Student: What are we starting from?

Tutor: A 67-residue minibinder and its target, a TlpA disulfide reductase family protein from Roseobacteraceae. The structures and outcomes here are computed predictions, not measurements.

Target: MRHALSATIYILAAVMANTGSADVSALLTGDMDGIERPEGTPEALAPEAEVARLDGGTARLSDWSGRPVLLNFWATWCAPCREEMPSLAALAADPESAGNVAVVTVASGRNAPPAVERFLSETGAGDLPVLLDADRILSRTAGVRQLPLTIILDGSGREIGRLSGIADWNGEDARALLSEVAAMGTGG

Starting binder: MSEREKRRKEMKELFKKYSKELGGDYSEDDLDDMVDFYDDIDDEREYFRLFRNLVRQYEKAIKRKRR

Co-folded model of the target and the binder:
Amino acid sequence: MRHALSATIYILAAVMANTGSADVSALLTGDMDGIERPEGTPEALAPEAEVARLDGGTARLSDWSGRPVLLNFWATWCAPCREEMPSLAALAADPESAGNVAVVTVASGRNAPPAVERFLSETGAGDLPVLLDADRILSRTAGVRQLPLTIILDGSGREIGRLSGIADWNGEDARALLSEVAAMGTGG
Amino acid sequence: MSEREKRRKEMKELFKKYSKELGGDYSEDDLDDMVDFYDDIDDEREYFRLFRNLVRQYEKAIKRKRR
């Protein structure tokens, strides 16, 4: 009798608690309410791509595995990209955020080096990782059709969602969402 | 002149017209990069719609700064 009641309660509680389905949808508020989420469970984004780094060498997105990645696509000609970039830099510089999320930026297109340097200086983003997607292979693989576009990846490189357009990435809504995504990834 | 070259030329002219609204300092390299980005868009109406959205996103950003 006691075992049967315990098993029933456990099964119902597990079903009612939506095990494995913690709902980030409740956190898609404010600037985050425009986030579009993929259908089903996507594979890791571009797992074999090697992309040049501004500081030399190459990187793969898996170099940031273990934390959510805020993957921001921009270009030197993109005025709204320039206006939002300070919030990405501020998010990455905050010690409370830095442990929970990696901010990685992708310069989509050729982006002449002097213009990149000016963009990073004007936005305070000189300490962020910059991937140089000169031939737009990563951008096309990710389906980037307008800028700015930001993709949220979990700690395994799988897309949680994406936002077309600007956001305050250092705002309360963004930080709450990213903390929840980070907490979901640590269960493994 | 090909249809692609004609479209690229028209887009450069459009960006020059909106340079003030975009708040940018567009070099010829910037204009070429901009047009190359939009070259992937097959539908001409979508092409210009996405450009107008760029302008709206910039205006949104500037309005937020005034708060």
């Amino acid at each position: 009798m006691r075992h049967a009641l315990s098993a029933t309660i456990y099964i119902l509680a597990a079903v009612m608690a939506n095990t494995g389905s913690a709902d980030v949808s409740a956190l898609l508020t404010g600037d985050m309410d425009g986030i579009e989420r993929p259908e089903g469970t996507p594979e890791a984004l571009a797992p074999e791509a090697e992309v040049a780094r501004l500081d030399g060498g190459t990187a793969r997105l898996s170099d940031w595995s273990g934390r959510p990645v805020l993957l921001n696509f921009w270009a030197t000609w993109c005025a709204p990209c320039r206006e939002e970039m300070p919030s990405l830099a501020a998010l990455a510089a905050d010690p409370e955020s830095a442990g929970n999320v990696a901010v990685v930026t992708v310069a989509s297109g050729r982006n002449a080096p002097p213009a990149v340097e000016r963009f990073l200086s004007e936005t305070g983003a000189g300490d962020l990782p910059v991937l140089l997607d000169a031939d737009r292979i990563l951008s096309r693989t990710a389906g980037v059709r307008q800028l700015p576009l930001t993709i949220i990846l979990d700690g395994s490189g799988r897309e949680i969602g994406r936002l077309s357009g600007i956001a305050d990435w250092n705002g309360e809504d963004a930080r709450a969402l990213l903390s929840e995504v980070a907490a979901m990834g640590t269960g493994g | 002149m090909s249809e692609r070259e004609k479209r690229r030329k028209e887009m450069k002219e459009l960006f020059k017209k909106y340079s003030k609204e975009l708040g940018g300092d567009y070099s010829e390299d910037d204009l070429d990069d901009m047009v190359d980005f939009y070259d992937d868009i097959d539908d001409e109406r979508e092409y210009f719609r996405l450009f107008r959205n760029l302008v709206r996103q910039y205006e949104k950003a500037i309005k937020r700064k005034r708060r």

Student: How does it sit?

Tutor: Every residue I number above 67 is the target's. The binder's second helix lays Phe37 among Trp77, Arg145 and Leu147, while its aspartates pair with Arg110, Arg136 and Arg140. The third helix runs past Gln146, Pro80, Ile166 and Glu83.

Student: Do Asp32→Asn, Asp33→Trp and Leu54→Met tighten or loosen binding?

Tutor: Seemingly neither, as predicted. Trp33 gives up a salt bridge to Arg110 but lies against Arg110, Asn111 and Ala112, perhaps compensating. Met54 leaves Trp77 and Pro80, and position 32 hardly participates. The parent sequence stays.

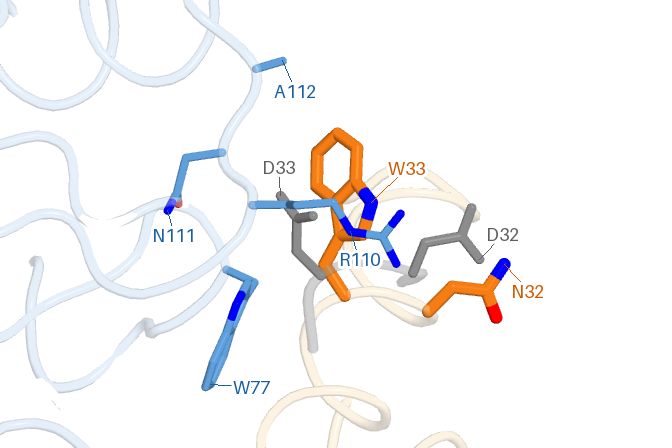
Asp33→Trp and Asp32→Asn near Arg110, Asn111 and Ala112, with old side chains gray, new ones orange and target residues blue. Throughout, dashed lines are the polar contacts of just the one model drawn; a bond that most other predictions lack is treated as absent in the text.

Student: Is Asp33→Trp with Gln57→Leu a gain, a loss or neutral?

Tutor: Predicted neutral, so neither is kept. Trp33 makes the same trade. In the third helix, Leu57 cannot hydrogen-bond to Ile166's backbone as glutamine does, but adds nonpolar contact with Pro148.

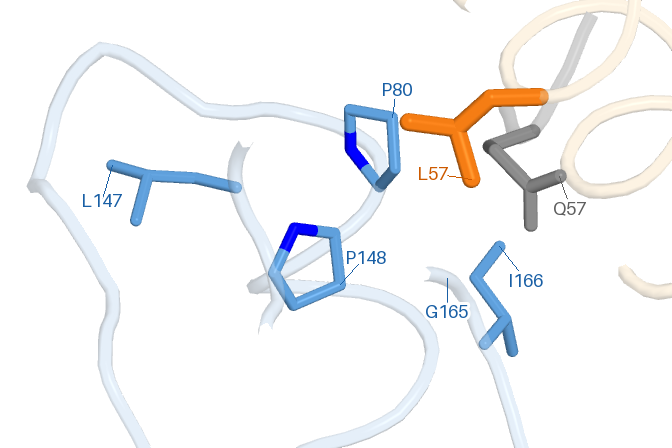
Gln57→Leu beside Pro80, Pro148 and Ile166.

Student: Gly24→Tyr and Asp40→Asn: good idea or bad?

Tutor: Neither; predicted binding holds steady, and the parent sequence stands. Tyr24 newly reaches from a loop to Ala79, Arg82 and Glu83, while uncharged Asn40 loses the salt bridges to Arg136 and Arg140. The effects may cancel.

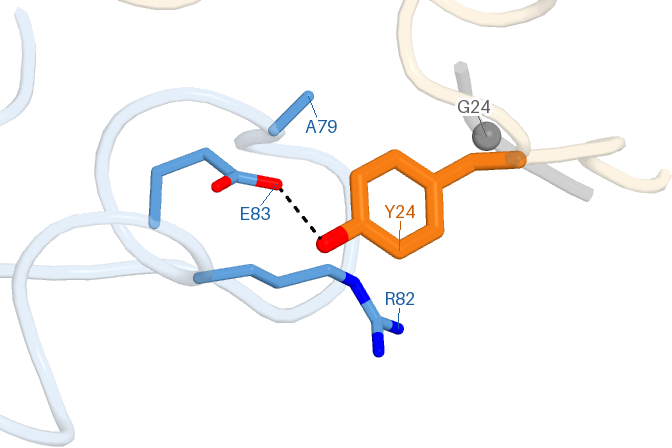
Gly24→Tyr beside Ala79, Arg82 and Glu83.

Student: What do Asp30→Glu and Phe37→Val do to binding?

Tutor: Loosen it greatly, in the prediction. Valine keeps only Trp77 from the ring's broad footprint, and the longer Glu30 loses a hydrogen bond to Thr76. Either could contribute.

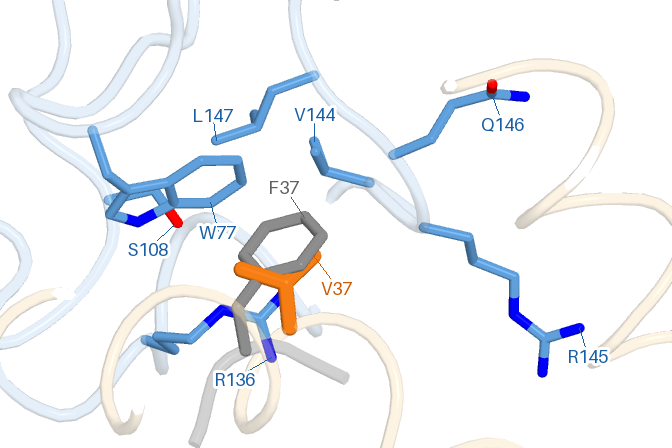
Phe37→Val with Trp77, Arg145 and Leu147.

Student: How would you label Tyr26→Val, Asp40→Tyr and Gln57→Tyr?

Tutor: A predicted loss. Val26 no longer reaches Trp77 from its loop. Tyr40 hydrogen-bonds to Arg140 but lacks the charge for salt bridges, and Tyr57 swaps its hydrogen bond from Ile166 to Glu83.

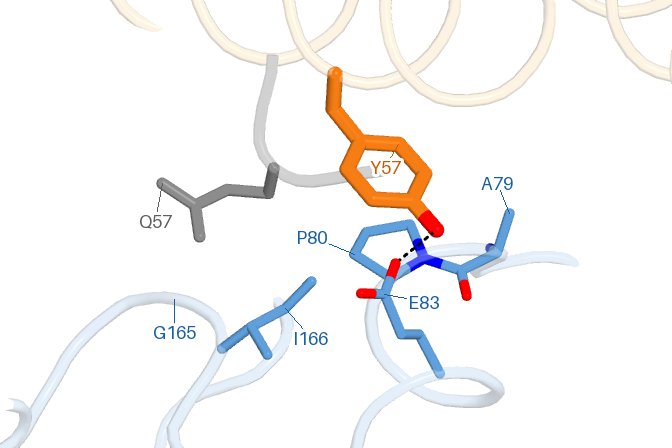
Gln57→Tyr among Pro80, Glu83 and Ile166.

Student: Is combining Asp32→Gln, Asn53→Thr and Tyr58→Met a good idea?

Tutor: Expected binding hardly moves, so the parent sequence remains. Thr53 drops the hydrogen bond to Gln146, and Gln32 makes no lasting contact. Met58 loses Glu83 but still covers Ala79 and Pro80, suggesting that patch accepts a nonaromatic side chain.

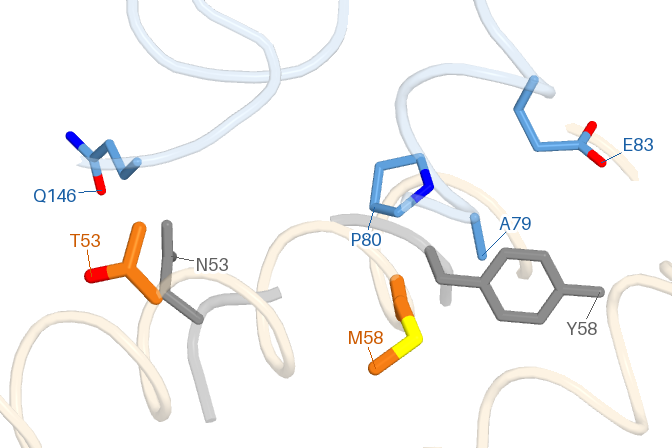
Tyr58→Met and Asn53→Thr with Ala79, Pro80 and Gln146.

Student: Tighter or looser with Leu22→Lys and Phe37→Ile?

Tutor: Much looser, the prediction says. Ile37 retains Trp77, Arg136, Arg145 and Leu147 but loses Val144 and Gln146. Leu22, in the first helix, only grazes Ala79, and lysine makes no stable contact. These contacts don't settle which mutation is responsible.

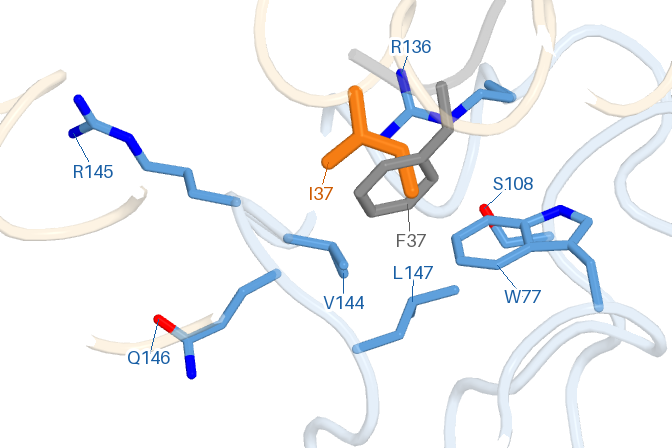
Phe37→Ile among Trp77, Arg136, Arg145 and Leu147.

Student: Gain or loss for Met34→Ile, Asp36→Phe and Glu46→Asp?

Tutor: A computed loss. Ile34 still meets Trp77, but Phe36 replaces a salt bridge to Arg110 with packing, and the shorter Asp46 loses its bridge to Arg145. Giving up two charge pairs plausibly costs more than the ring returns.

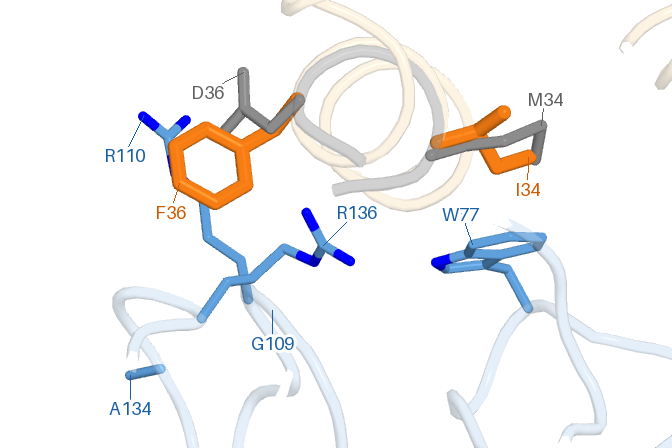
Asp36→Phe and Met34→Ile with Trp77, Arg110 and Arg136.

Student: Would Tyr26→Asp, Phe37→Ala and Ala61→Leu be a good idea?

Tutor: A bad one; predicted binding drops. Asp26 leaves Trp77, and Ala37 merely brushes Arg136 and Arg145. Leu61 adds Ala79 and Pro80 to its Glu83 contact, but that apparently cannot make up for two lost rings.

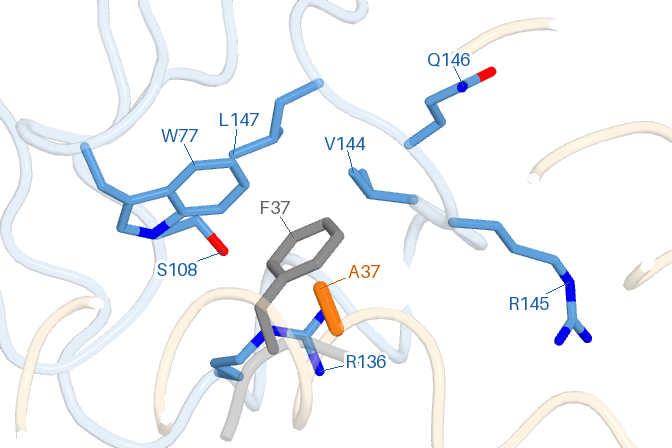
Phe37→Ala with Trp77, Arg136 and Arg145.

Student: Do Phe37→Ile and Leu54→Val tighten or loosen things?

Tutor: Tighten them, by the look of the prediction, and this candidate becomes the parent sequence. Ile37 rests on Trp77, Arg145 and Leu147, while Val54 withdraws from Trp77 and Pro80. Nearby, Asp29 gains contact with Arg110, and Asp30 with Trp77.

Student: But Ile37 was in a candidate predicted to bind far more weakly.

Tutor: Alongside Lys22, yes, so its companions seem to matter. Two smaller side chains might let the helices settle differently, but the contacts don't establish that, and neither mutation appears alone.

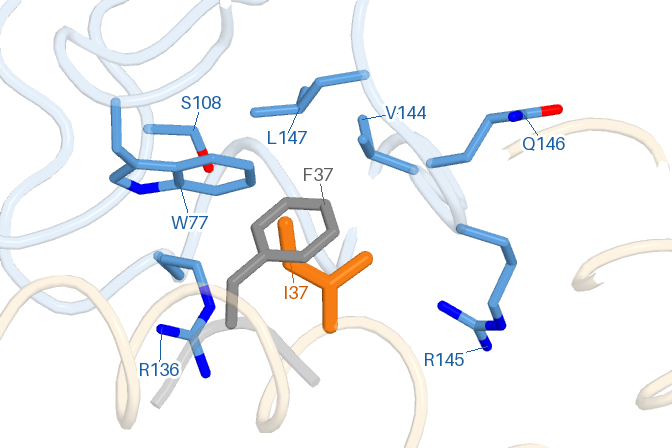
Phe37→Ile beside Trp77, Arg145 and Leu147.

Student: Which label fits Asp42→Glu, Leu50→Val and Ala61→Val?

Tutor: A predicted gain, and all three join the parent sequence. Loop position 42 stays off the target, and Val50 keeps leucine's contact with Gln146. Where Ala61 now touches only Pro80, valine spans Ala79, Pro80 and Glu83, and Arg64 gains a salt bridge to Glu83. That fuller coverage is a plausible cause, though not isolated.

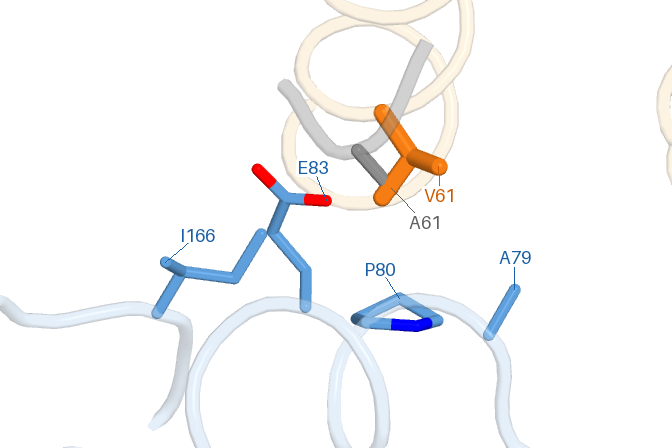
Ala61→Val beside Ala79, Pro80 and Glu83.

Student: Ile41→Val with Val61→Pro: good idea or bad?

Tutor: Bad; modelled binding falls sharply. Val41 still touches Arg145 from its loop, but Pro61 loses all three of valine's contacts. Proline lacks a backbone NH and may distort the third helix, which would explain why Asn53 and Gln57 also lose their hydrogen bonds.

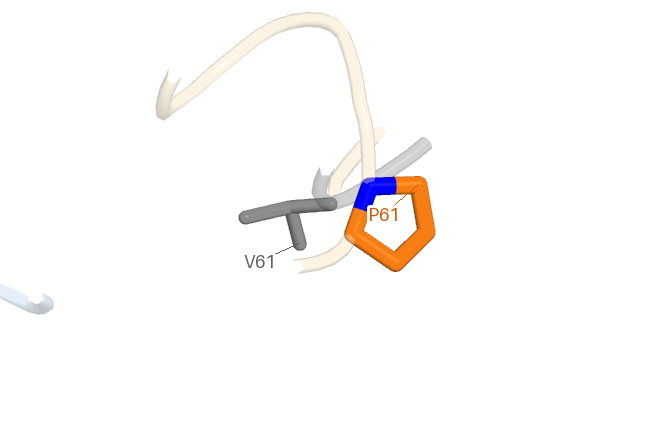
Val61→Pro, with the old binder laid onto the new pose and no target residue close enough to draw.

Student: Is binding tighter or looser with Asp36→Ser, Asn53→Asp and Val54→Ala?

Tutor: Looser, as computed. Ser36 gains a hydrogen bond to Arg136, and position 54 remains marginal. Asp53 loses asparagine's hydrogen bonds to Gln146 and Ser164's backbone, possibly because its carboxylate cannot donate them.

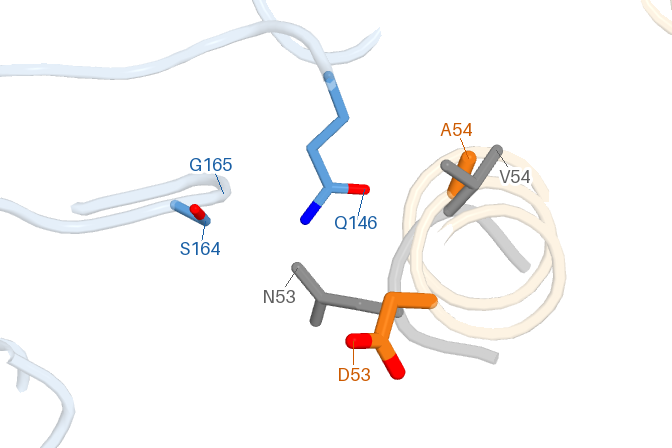
Asn53→Asp and Val54→Ala near Gln146 and Ser164.

Student: And the label for Tyr38→Phe, Asp40→Glu and Glu46→Lys?

Tutor: Loss, by prediction. Phe38 keeps Gln146 but loses Arg145, and Glu40 pairs with Arg140 but no longer Arg136. Lys46 puts a positive charge where glutamate paired with Arg145, a likely mismatch.

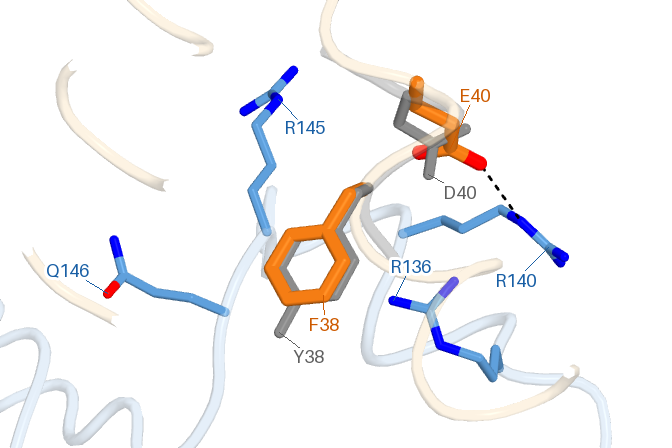
Asp40→Glu and Tyr38→Phe with Arg136, Arg140, Arg145 and Gln146.

Student: Are Leu22→Gln and Asp29→Tyr a good idea?

Tutor: No, expected binding declines. Position 22 skims Ala79 either way. Tyr29 gives up the salt bridge to Arg110 and lies on Trp77, while Asp30 and Ile37 lose that tryptophan. The new ring may displace useful packing.

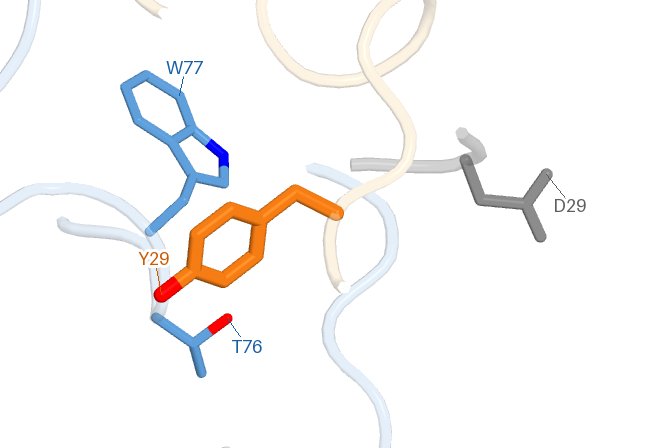
Asp29→Tyr near Thr76 and Trp77, with the old binder laid onto the new pose.

Student: Which candidate is best overall?

Tutor: The one carrying Phe37→Ile, Asp42→Glu, Leu50→Val, Leu54→Val and Ala61→Val. It is predicted to bind far better than the start, with a confidently modelled interface.

Final binder: MSEREKRRKEMKELFKKYSKELGGDYSEDDLDDMVDIYDDIEDEREYFRVFRNVVRQYEKVIKRKRR

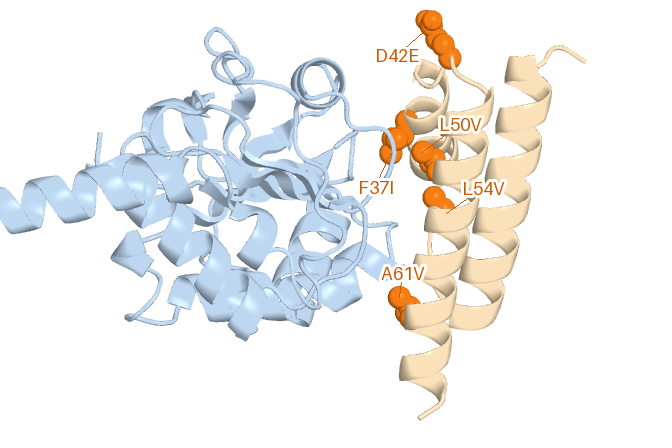
The whole final complex, target pale blue and binder pale orange, with side chains that differ from the start as orange spheres.

Student: So what does this target want?

Tutor: The predictions favor nonpolar packing flanked by complementary charges. Phe15, Met34 and Ile37 cover the target's Trp77, while Tyr58 and Val61 cover Ala79 and Pro80. Acids at binder positions 29, 33, 40 and 46 meet the target's arginines, and Arg64 pairs with Glu83. The amides of Asn53 and Gln57 supply hydrogen bonds, and compact valines suit positions 50 and 54 in this combination.

Some salt bridges and hydrogen bonds can be traded without predicted cost. The predictions discourage valine or alanine at 37, proline at 61, aspartate at 53, lysine or glutamine at 22, and replacing Asp29 or Glu46. Each of those comes with other mutations, so the individual blame remains an inference.